The target is a DUF7674 family protein from Gammaproteobacteria: MINRNEMMGPLLTVCPRVKPLWPAFLEDWRDDGVALPLYLFFGDIARLVSSLYQEGCENELRDIFSVIERWCTEGDDYVREATRVGILEDLQNTNLMGPAPPLMR

The starting design is a 91-residue minibinder: SAEEIFEEVAESNSPIKSSLGAVMYRLIKKVGPDDEEFSEKALKFFASMLEKIDSGKSSSKYFSSILEKLDKLISEGDKEKALEFFNEVLN

Folding the sequences together gives this model.
Amino acid sequence: MINRNEMMGPLLTVCPRVKPLWPAFLEDWRDDGVALPLYLFFGDIARLVSSLYQEGCENELRDIFSVIERWCTEGDDYVREATRVGILEDLQNTNLMGPAPPLMR
Amino acid sequence: SAEEIFEEVAESNSPIKSSLGAVMYRLIKKVGPDDEEFSEKALKFFASMLEKIDSGKSSSKYFSSILEKLDKLISEGDKEKALEFFNEVLN
Repeated sequence: MINRNEMMGPLLTVCPRVKPLWPAFLEDWRDDGVALPLYLFFGDIARLVSSLYQEGCENELRDIFSVIERWCTEGDDYVREATRVGILEDLQNTNLMGPAPPLMR
Repeated sequence: SAEEIFEEVAESNSPIKSSLGAVMYRLIKKVGPDDEEFSEKALKFFASMLEKIDSGKSSSKYFSSILEKLDKLISEGDKEKALEFFNEVLN
């Protein structure tokens, strides 16, 4: 199962635009001595997806949604909840999801 | 203390509560350090947010917007703006 500490690895592998965002987020927050506020970063992910959609970057979108689907299917309870309510709900509200959303499993 | 409560909730298994706890922890440390009155008002706001999360009546997008506003307030470092925001949300 993918846990909250592992979930960003797959995204970093397929999405060059996340590579500068995630290390900056870690540098900002990791020394506070508390768990990372991942819901803030999920907002950045949602904005990134919106930008890619507007630019017509179909291959990058496909790869990102493949990772999101993996979070939904292989994630632990934290990761699955965070993905469904922290990312997918935001994307649905902006009409970025297709007629068969990834949550149909 | 408020600081201890925020830190404890930041370690919880709830993604929304955990993020709120972490952001509130930073807020009182950076915006109102050693200010007991500010910390008490922040804790009252936090308790209200936990109740809203537990009720299930507010959307995840609502809580995401709250977190982003709190992050902006931390960056601005303006205690009075933070208090105005607490009051605005609590009504």

The site includes a target loop from Val34 to Pro37 and helical surfaces bearing Asp28, Trp29, Tyr39 and Leu40. The binder meets it mainly through helices 2 and 4. All structures and binding effects described here are computed, not measured. Each mutant replaces binder residues in the working design, meaning the best so far, initially the starting design.

## Mutant 1

Problem: What follows from arginine in place of Glu11, glycine in place of Ser64, phenylalanine in place of Leu67 and methionine in place of Ile74? Glu11 hydrogen-bonds to target Ala35's backbone, Leu67 meets target Tyr39, and the others contribute little contact.

Solution: The combination is predicted to be harmful. Arg11 bonds to target Gly33 instead, while Phe67 and Met74 reach target Leu40 and Trp29, respectively. Losses elsewhere, including binder Glu68's salt bridge to target Arg47, may outweigh the added packing.

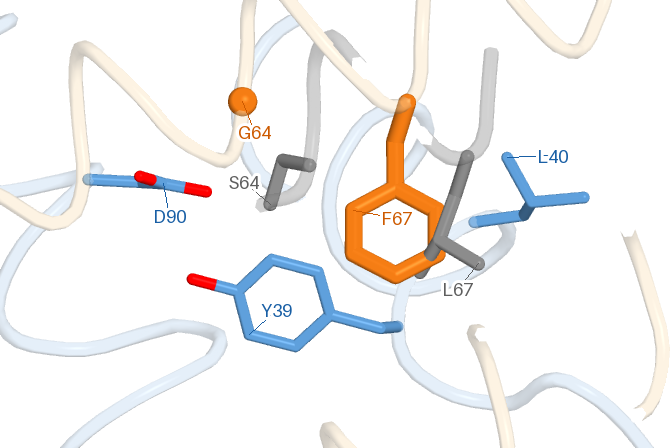
Replacements at Leu67 and Ser64, old side chains gray and new orange, with target Tyr39, Leu40 and Asp90 blue. Only one of the repeated predictions is pictured each time, with dashes for its possible hydrogen bonds; some don't hold up in repeat predictions, and the text doesn't count them.

## Mutant 2

Problem: Binder Arg26 forms salt bridges with target Asp28 and Asp32, and Leu67 rests against target Tyr39. How do glutamate in place of Arg26 and serine in place of Leu67 fare?

Solution: They are expected to reduce affinity sharply, and no reliable binding arrangement emerges. Glutamate probably repels the aspartates, while serine gives up hydrophobic contact.

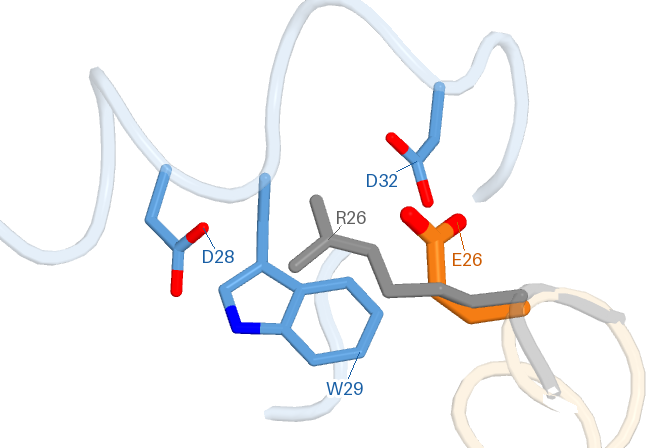
Glutamate in place of Arg26, overlaid on the earlier pose beside target Asp28, Trp29 and Asp32.

## Mutant 3

Problem: Binder Ser19, in helix 2, hydrogen-bonds to the backbone of target Leu38 and Tyr39. What does aspartate in place of Ser19 do?

Solution: It scores far below the working design, with no dependable model of the complex. With these neighbouring residues, burying a charge may cost more than hydrogen bonding repays.

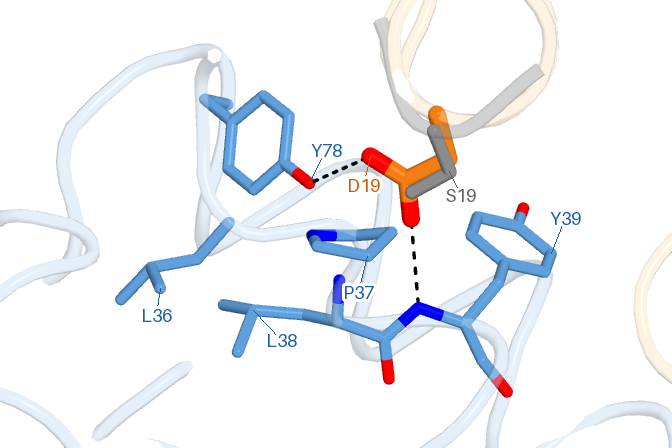
Aspartate in place of Ser19, near target Pro37, Leu38 and Tyr39.

## Mutant 4

Problem: What about valine in place of Glu7, methionine in place of Glu11, alanine in place of Lys61 and histidine in place of Glu68? The glutamates contact target Val34, Ala35 and Arg47, respectively; Lys61 grazes target Asp90.

Solution: This set is predicted to diminish binding. Met11 touches target Ala35 without a hydrogen bond, and His68 meets target Leu40 but forms no salt bridge. Losing those polar links is a plausible cause.

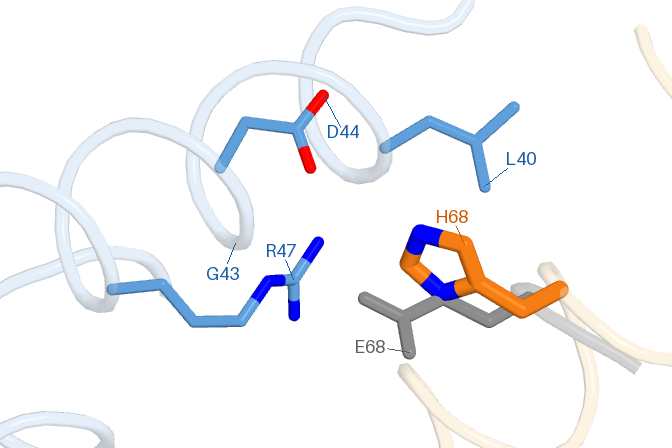
Histidine in place of Glu68, near target Leu40 and Arg47.

## Mutant 5

Problem: Binder Ile16 and Leu67 touch target Tyr39, Asp71 touches target Leu40, and Asn13 skims target Tyr78. What comes of aspartate in place of Asn13, leucine in place of Ile16, phenylalanine in place of Leu67 and alanine in place of Asp71?

Solution: The set is predicted to be harmless, but is not kept. Leu16, Phe67 and Ala71 gain target Val85, Leu40 and Trp29, respectively, perhaps offsetting binder Arg26's lost salt bridges.

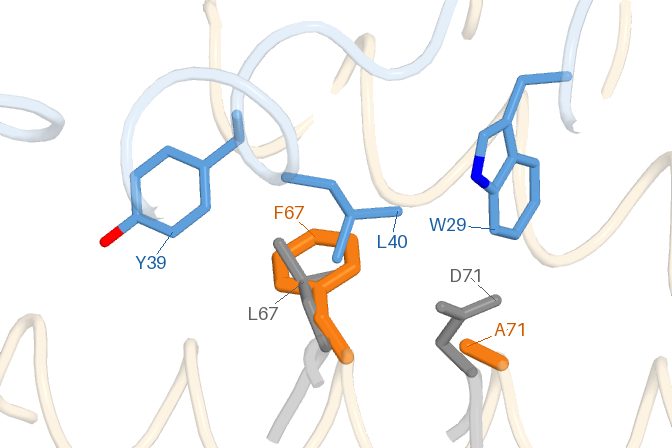
Replacements at Leu67 and Asp71, near target Trp29, Tyr39 and Leu40.

## Mutant 6

Problem: How does the binder respond to phenylalanine in place of Glu7, aspartate in place of Ser14, leucine in place of Ile16 and tyrosine in place of Ser19? Glu7 meets target Val34, Ser14 brushes target Tyr78, and the others contact target Tyr39.

Solution: It scores level with the working design, which stays. Tyr19 loses serine's backbone hydrogen bonds but lies against target Pro37, Tyr39 and Leu40, so aromatic packing may compensate.

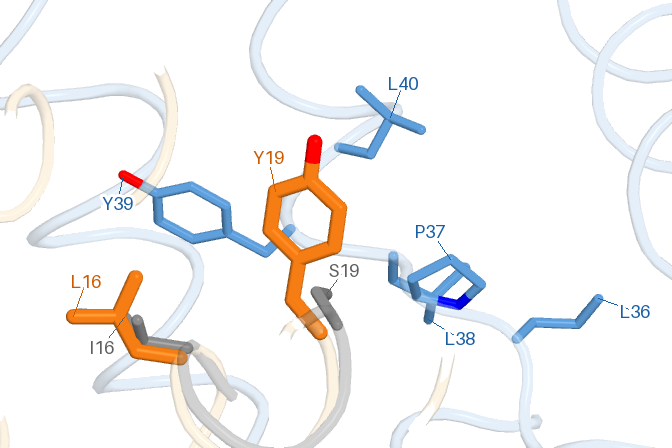
Replacements at Ser19 and Ile16, near target Pro37, Tyr39 and Leu40.

## Mutant 7

Problem: Binder Ser19 and Arg26 bond to the target backbone, Asp71 meets target Leu40, and Ala10 grazes the target loop. What results from glutamate in place of Ala10, threonine in place of Ser19, serine in place of Arg26 and leucine in place of Asp71?

Solution: The mutant comes out far behind in the prediction and cannot be placed reliably. Serine is probably too short to preserve arginine's contacts, though any of the replacements could contribute.

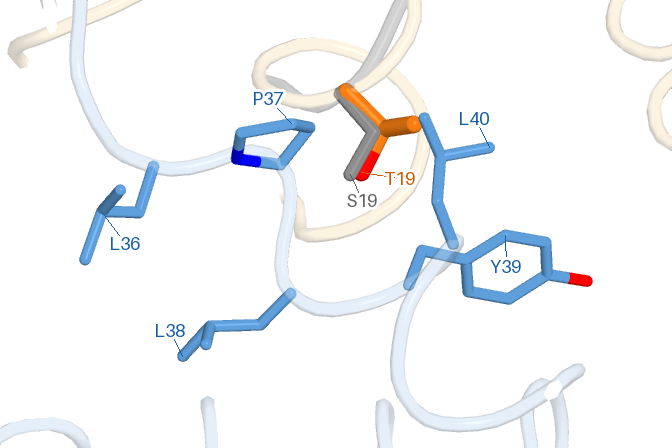
Threonine in place of Ser19, near target Pro37, Leu38 and Tyr39.

## Mutant 8

Problem: Binder Asn13 lightly touches target Tyr78, and Ile16 leans on target Tyr39. What happens with valine in place of Asn13 and tryptophan in place of Ile16?

Solution: The pair is predicted to be very harmful. Trp16 retains target Tyr39 and adds target Val85, while Val13 stays peripheral, so the contacts do not explain the drop.

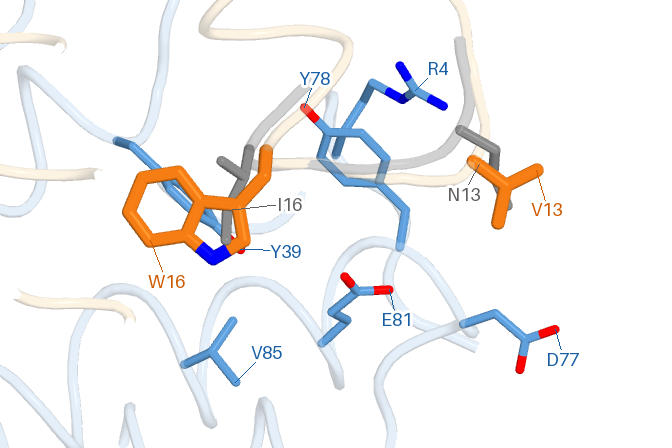
Replacements at Ile16 and Asn13, near target Tyr39, Tyr78 and Val85.

## Mutant 9

Problem: Binder Ala22 touches target Pro37, and Asp71 touches target Leu40. How do isoleucine in place of Ala22 and alanine in place of Asp71 fare?

Solution: They are expected to enhance affinity and join the working design. Ile22 spans target Val34 through Pro37, while binder Ala71 and Ile74 settle against target Trp29. Broader hydrophobic coverage probably helps, though neither replacement is tested alone.

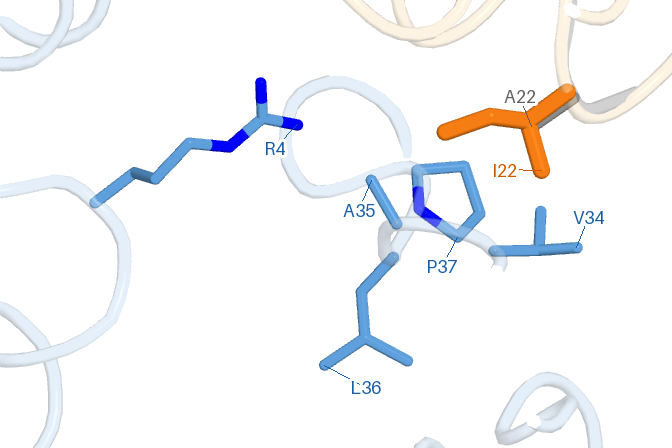
Isoleucine in place of Ala22, beside target Val34 through Pro37.

## Mutant 10

Problem: Binder Ser75, in helix 4, has no lasting target contact. What is the effect of lysine in place of Ser75?

Solution: It is predicted to boost binding and is carried forward. Lys75 forms a salt bridge with target Asp28, suggesting that a long, positive side chain reaches a partner that serine cannot.

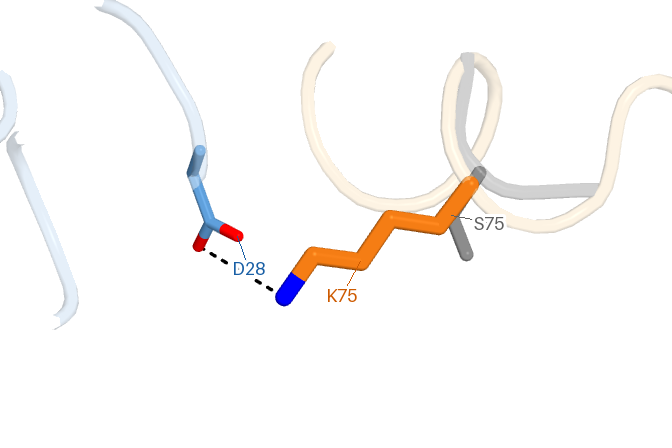
Lysine in place of Ser75, with target Asp28.

## Mutant 11

Problem: What follows from leucine in place of Ile22, alanine in place of Val23, phenylalanine in place of Leu67 and valine in place of Glu68? The old residues contact the target's loop, Trp29, Tyr39 and Arg47, respectively.

Solution: The mutant scores far below the working design and yields no trustworthy complex. Reshaping the hydrophobic face while removing a salt-bridging charge may spoil the fit.

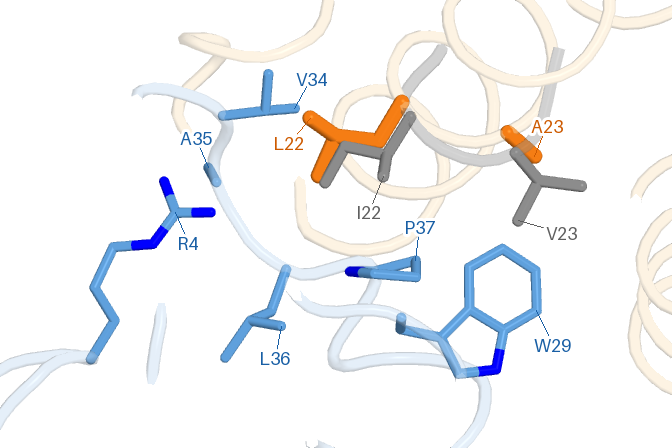
Replacements at Ile22 and Val23, near target Trp29, Val34 and Pro37.

## Mutant 12

Problem: What about alanine in place of Ile22, histidine in place of Tyr25, serine in place of Ala47 and phenylalanine in place of Tyr62? Ile22 covers the target loop, Tyr25 skims it, and the others lack stable contacts.

Solution: The set is predicted to be harmless, and the working design stands. Ala22 keeps only target Pro37, and binder Lys75 loses its salt bridge. New contacts may compensate: His25 meets target Val34, and binder Lys29 pairs with target Asp31.

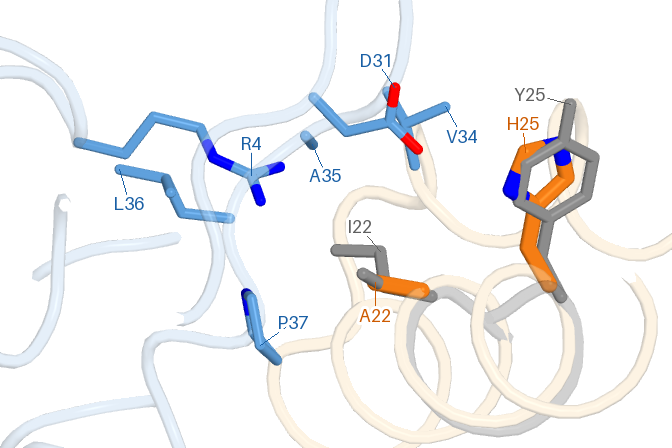
Replacements at Ile22 and Tyr25, near target Asp31, Val34 and Pro37.

## Mutant 13

Problem: What comes of glutamate in place of both Ser14 and Ser18, methionine in place of Arg26 and alanine in place of Ser60? Ser14 is peripheral; Ser18 hydrogen-bonds to target Arg4, Arg26 to target Asp28 and Trp29, and Ser60 to target Tyr39, Val85 and Asp90.

Solution: These are expected to reduce affinity greatly. Glu18 forms a salt bridge with target Arg4, but Met26 and Ala60 cannot supply the old side-chain hydrogen bonds, which likely matters more.

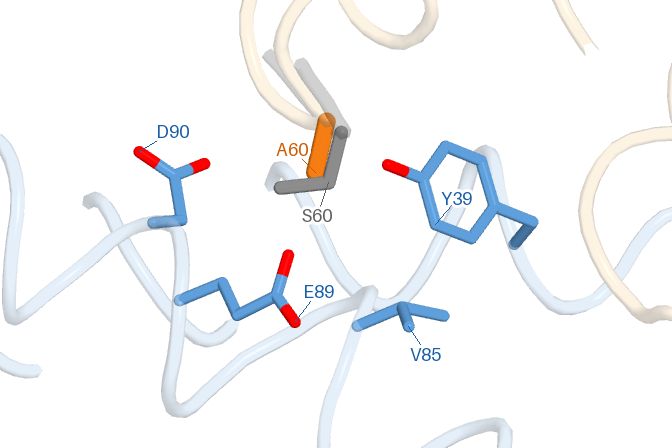
Alanine in place of Ser60, near target Tyr39, Val85 and Asp90.

## Mutant 14

Problem: Binder Ile22 covers the target loop, Arg26 bonds to the backbone of target Asp28 and Trp29, and Ser12 and Lys61 make glancing contacts. How do glutamate in place of Ser12, alanine in place of Ile22, lysine in place of Arg26 and glutamate in place of Lys61 fare?

Solution: They come out behind in the prediction. Ala22 covers less loop, and Lys26 loses the bond to target Trp29, so positive charge alone may not substitute for arginine.

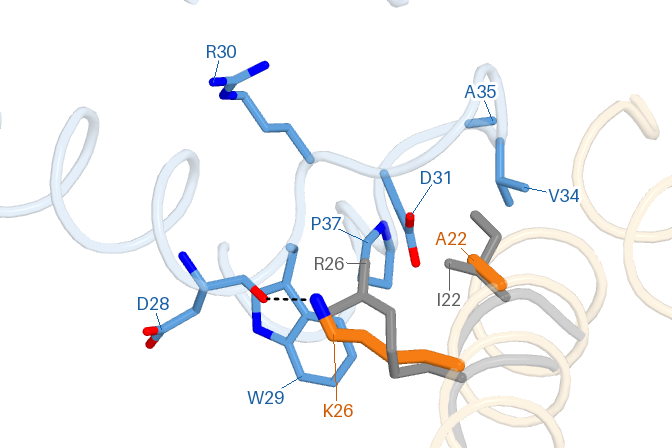
Replacements at Ile22 and Arg26, near target Asp28, Trp29 and Pro37.

## Mutant 15

Problem: Binder Leu67, in helix 4, sits against target Tyr39. What does phenylalanine in place of Leu67 do alone?

Solution: It is predicted to diminish binding strongly. Phe67 still meets target Tyr39, but binder Ser60 loses its bond to that residue and its packing against target Val85. The ring may shift helix 4, a cost that seems to depend on context, given Mutant 5.

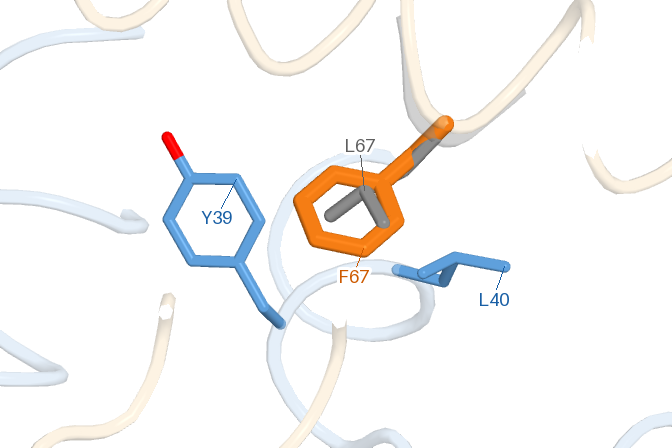
Phenylalanine in place of Leu67, beside target Tyr39 and Leu40.

## Mutant 16

Problem: Binder Ser65, also in helix 4, makes no persistent target contact. What happens with glutamate in place of Ser65?

Solution: It scores about the same and is not retained. Glu65 finds no target partner either, which probably explains why the charge matters little.

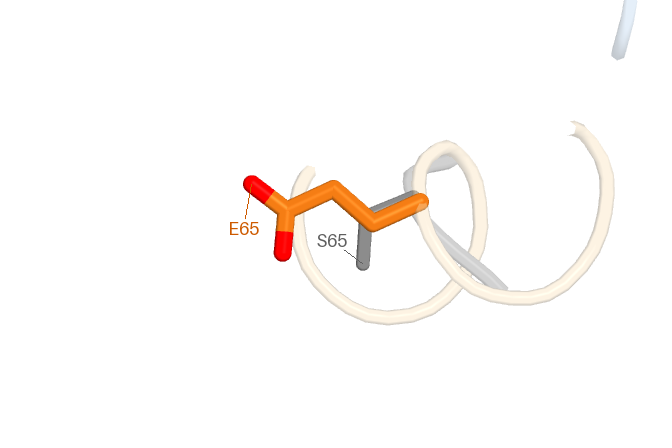
Glutamate in place of Ser65, with no target residue close enough to show.

## Mutant 17

Problem: What results from lysine in place of Glu7, aspartate in place of Ser19, isoleucine in place of Val23 and histidine in place of Tyr25? Ser19 bonds to the backbone of target Leu38 and Tyr39, Val23 meets target Trp29 and Pro37, and the others make little or no contact.

Solution: The combination is predicted to be helpful and becomes the working design. Asp19 extends the backbone bonding to target Leu40, while Ile23 keeps valine's partners. Aspartate scores poorly in Mutant 3, so its fit may depend on neighbours such as binder Ile22 and Ile23. No single replacement can take the credit.

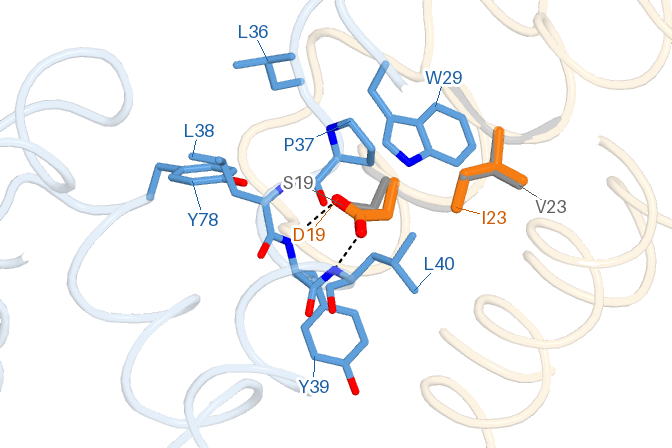
Replacements at Ser19 and Val23, near target Trp29 and Pro37 through Leu40.

## What the predictions favor

Mutant 17 is the best design overall, scoring far above the start with a confidently predicted interface: SAEEIFKEVAESNSPIKSDLGIIMHRLIKKVGPDDEEFSEKALKFFASMLEKIDSGKSSSKYFSSILEKLAKLIKEGDKEKALEFFNEVLN

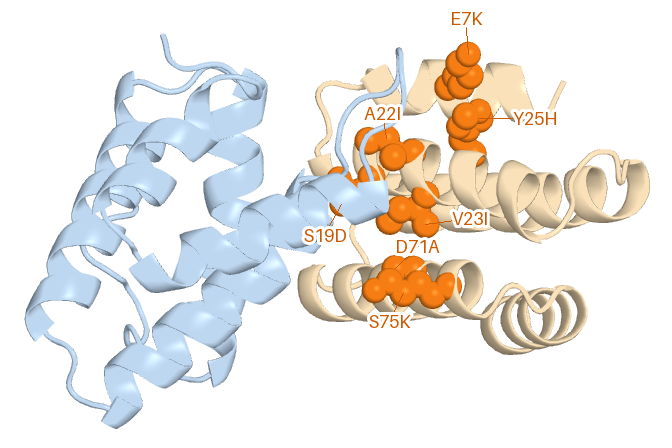
The whole final complex, target pale blue and binder pale orange, with side chains that differ from the start as orange spheres.

The predictions favor a hydrophobic face of well-matched side chains. Binder Pro15, Ile16 and Leu67 gather around target Tyr39, Ile22 covers the target loop, and Ile23, a small Ala71 and Ile74 meet target Trp29.

Polar contacts complete the interface. Binder Arg26 bonds to the target backbone, and every mutant replacing it falls behind, though always with other changes. Binder position 19 bonds to the backbone through serine or, in the final surroundings, aspartate. Binder Ser18 and Ser60 supply further hydrogen bonds, while Lys29, Glu68 and Lys75 complement the charges of target Asp31, Arg47 and Asp28.

The predictions argue against phenylalanine at binder position 67 as a lone change, tryptophan at 16 together with valine at 13, and combinations that strip the polar contacts from positions 26, 60 or 68.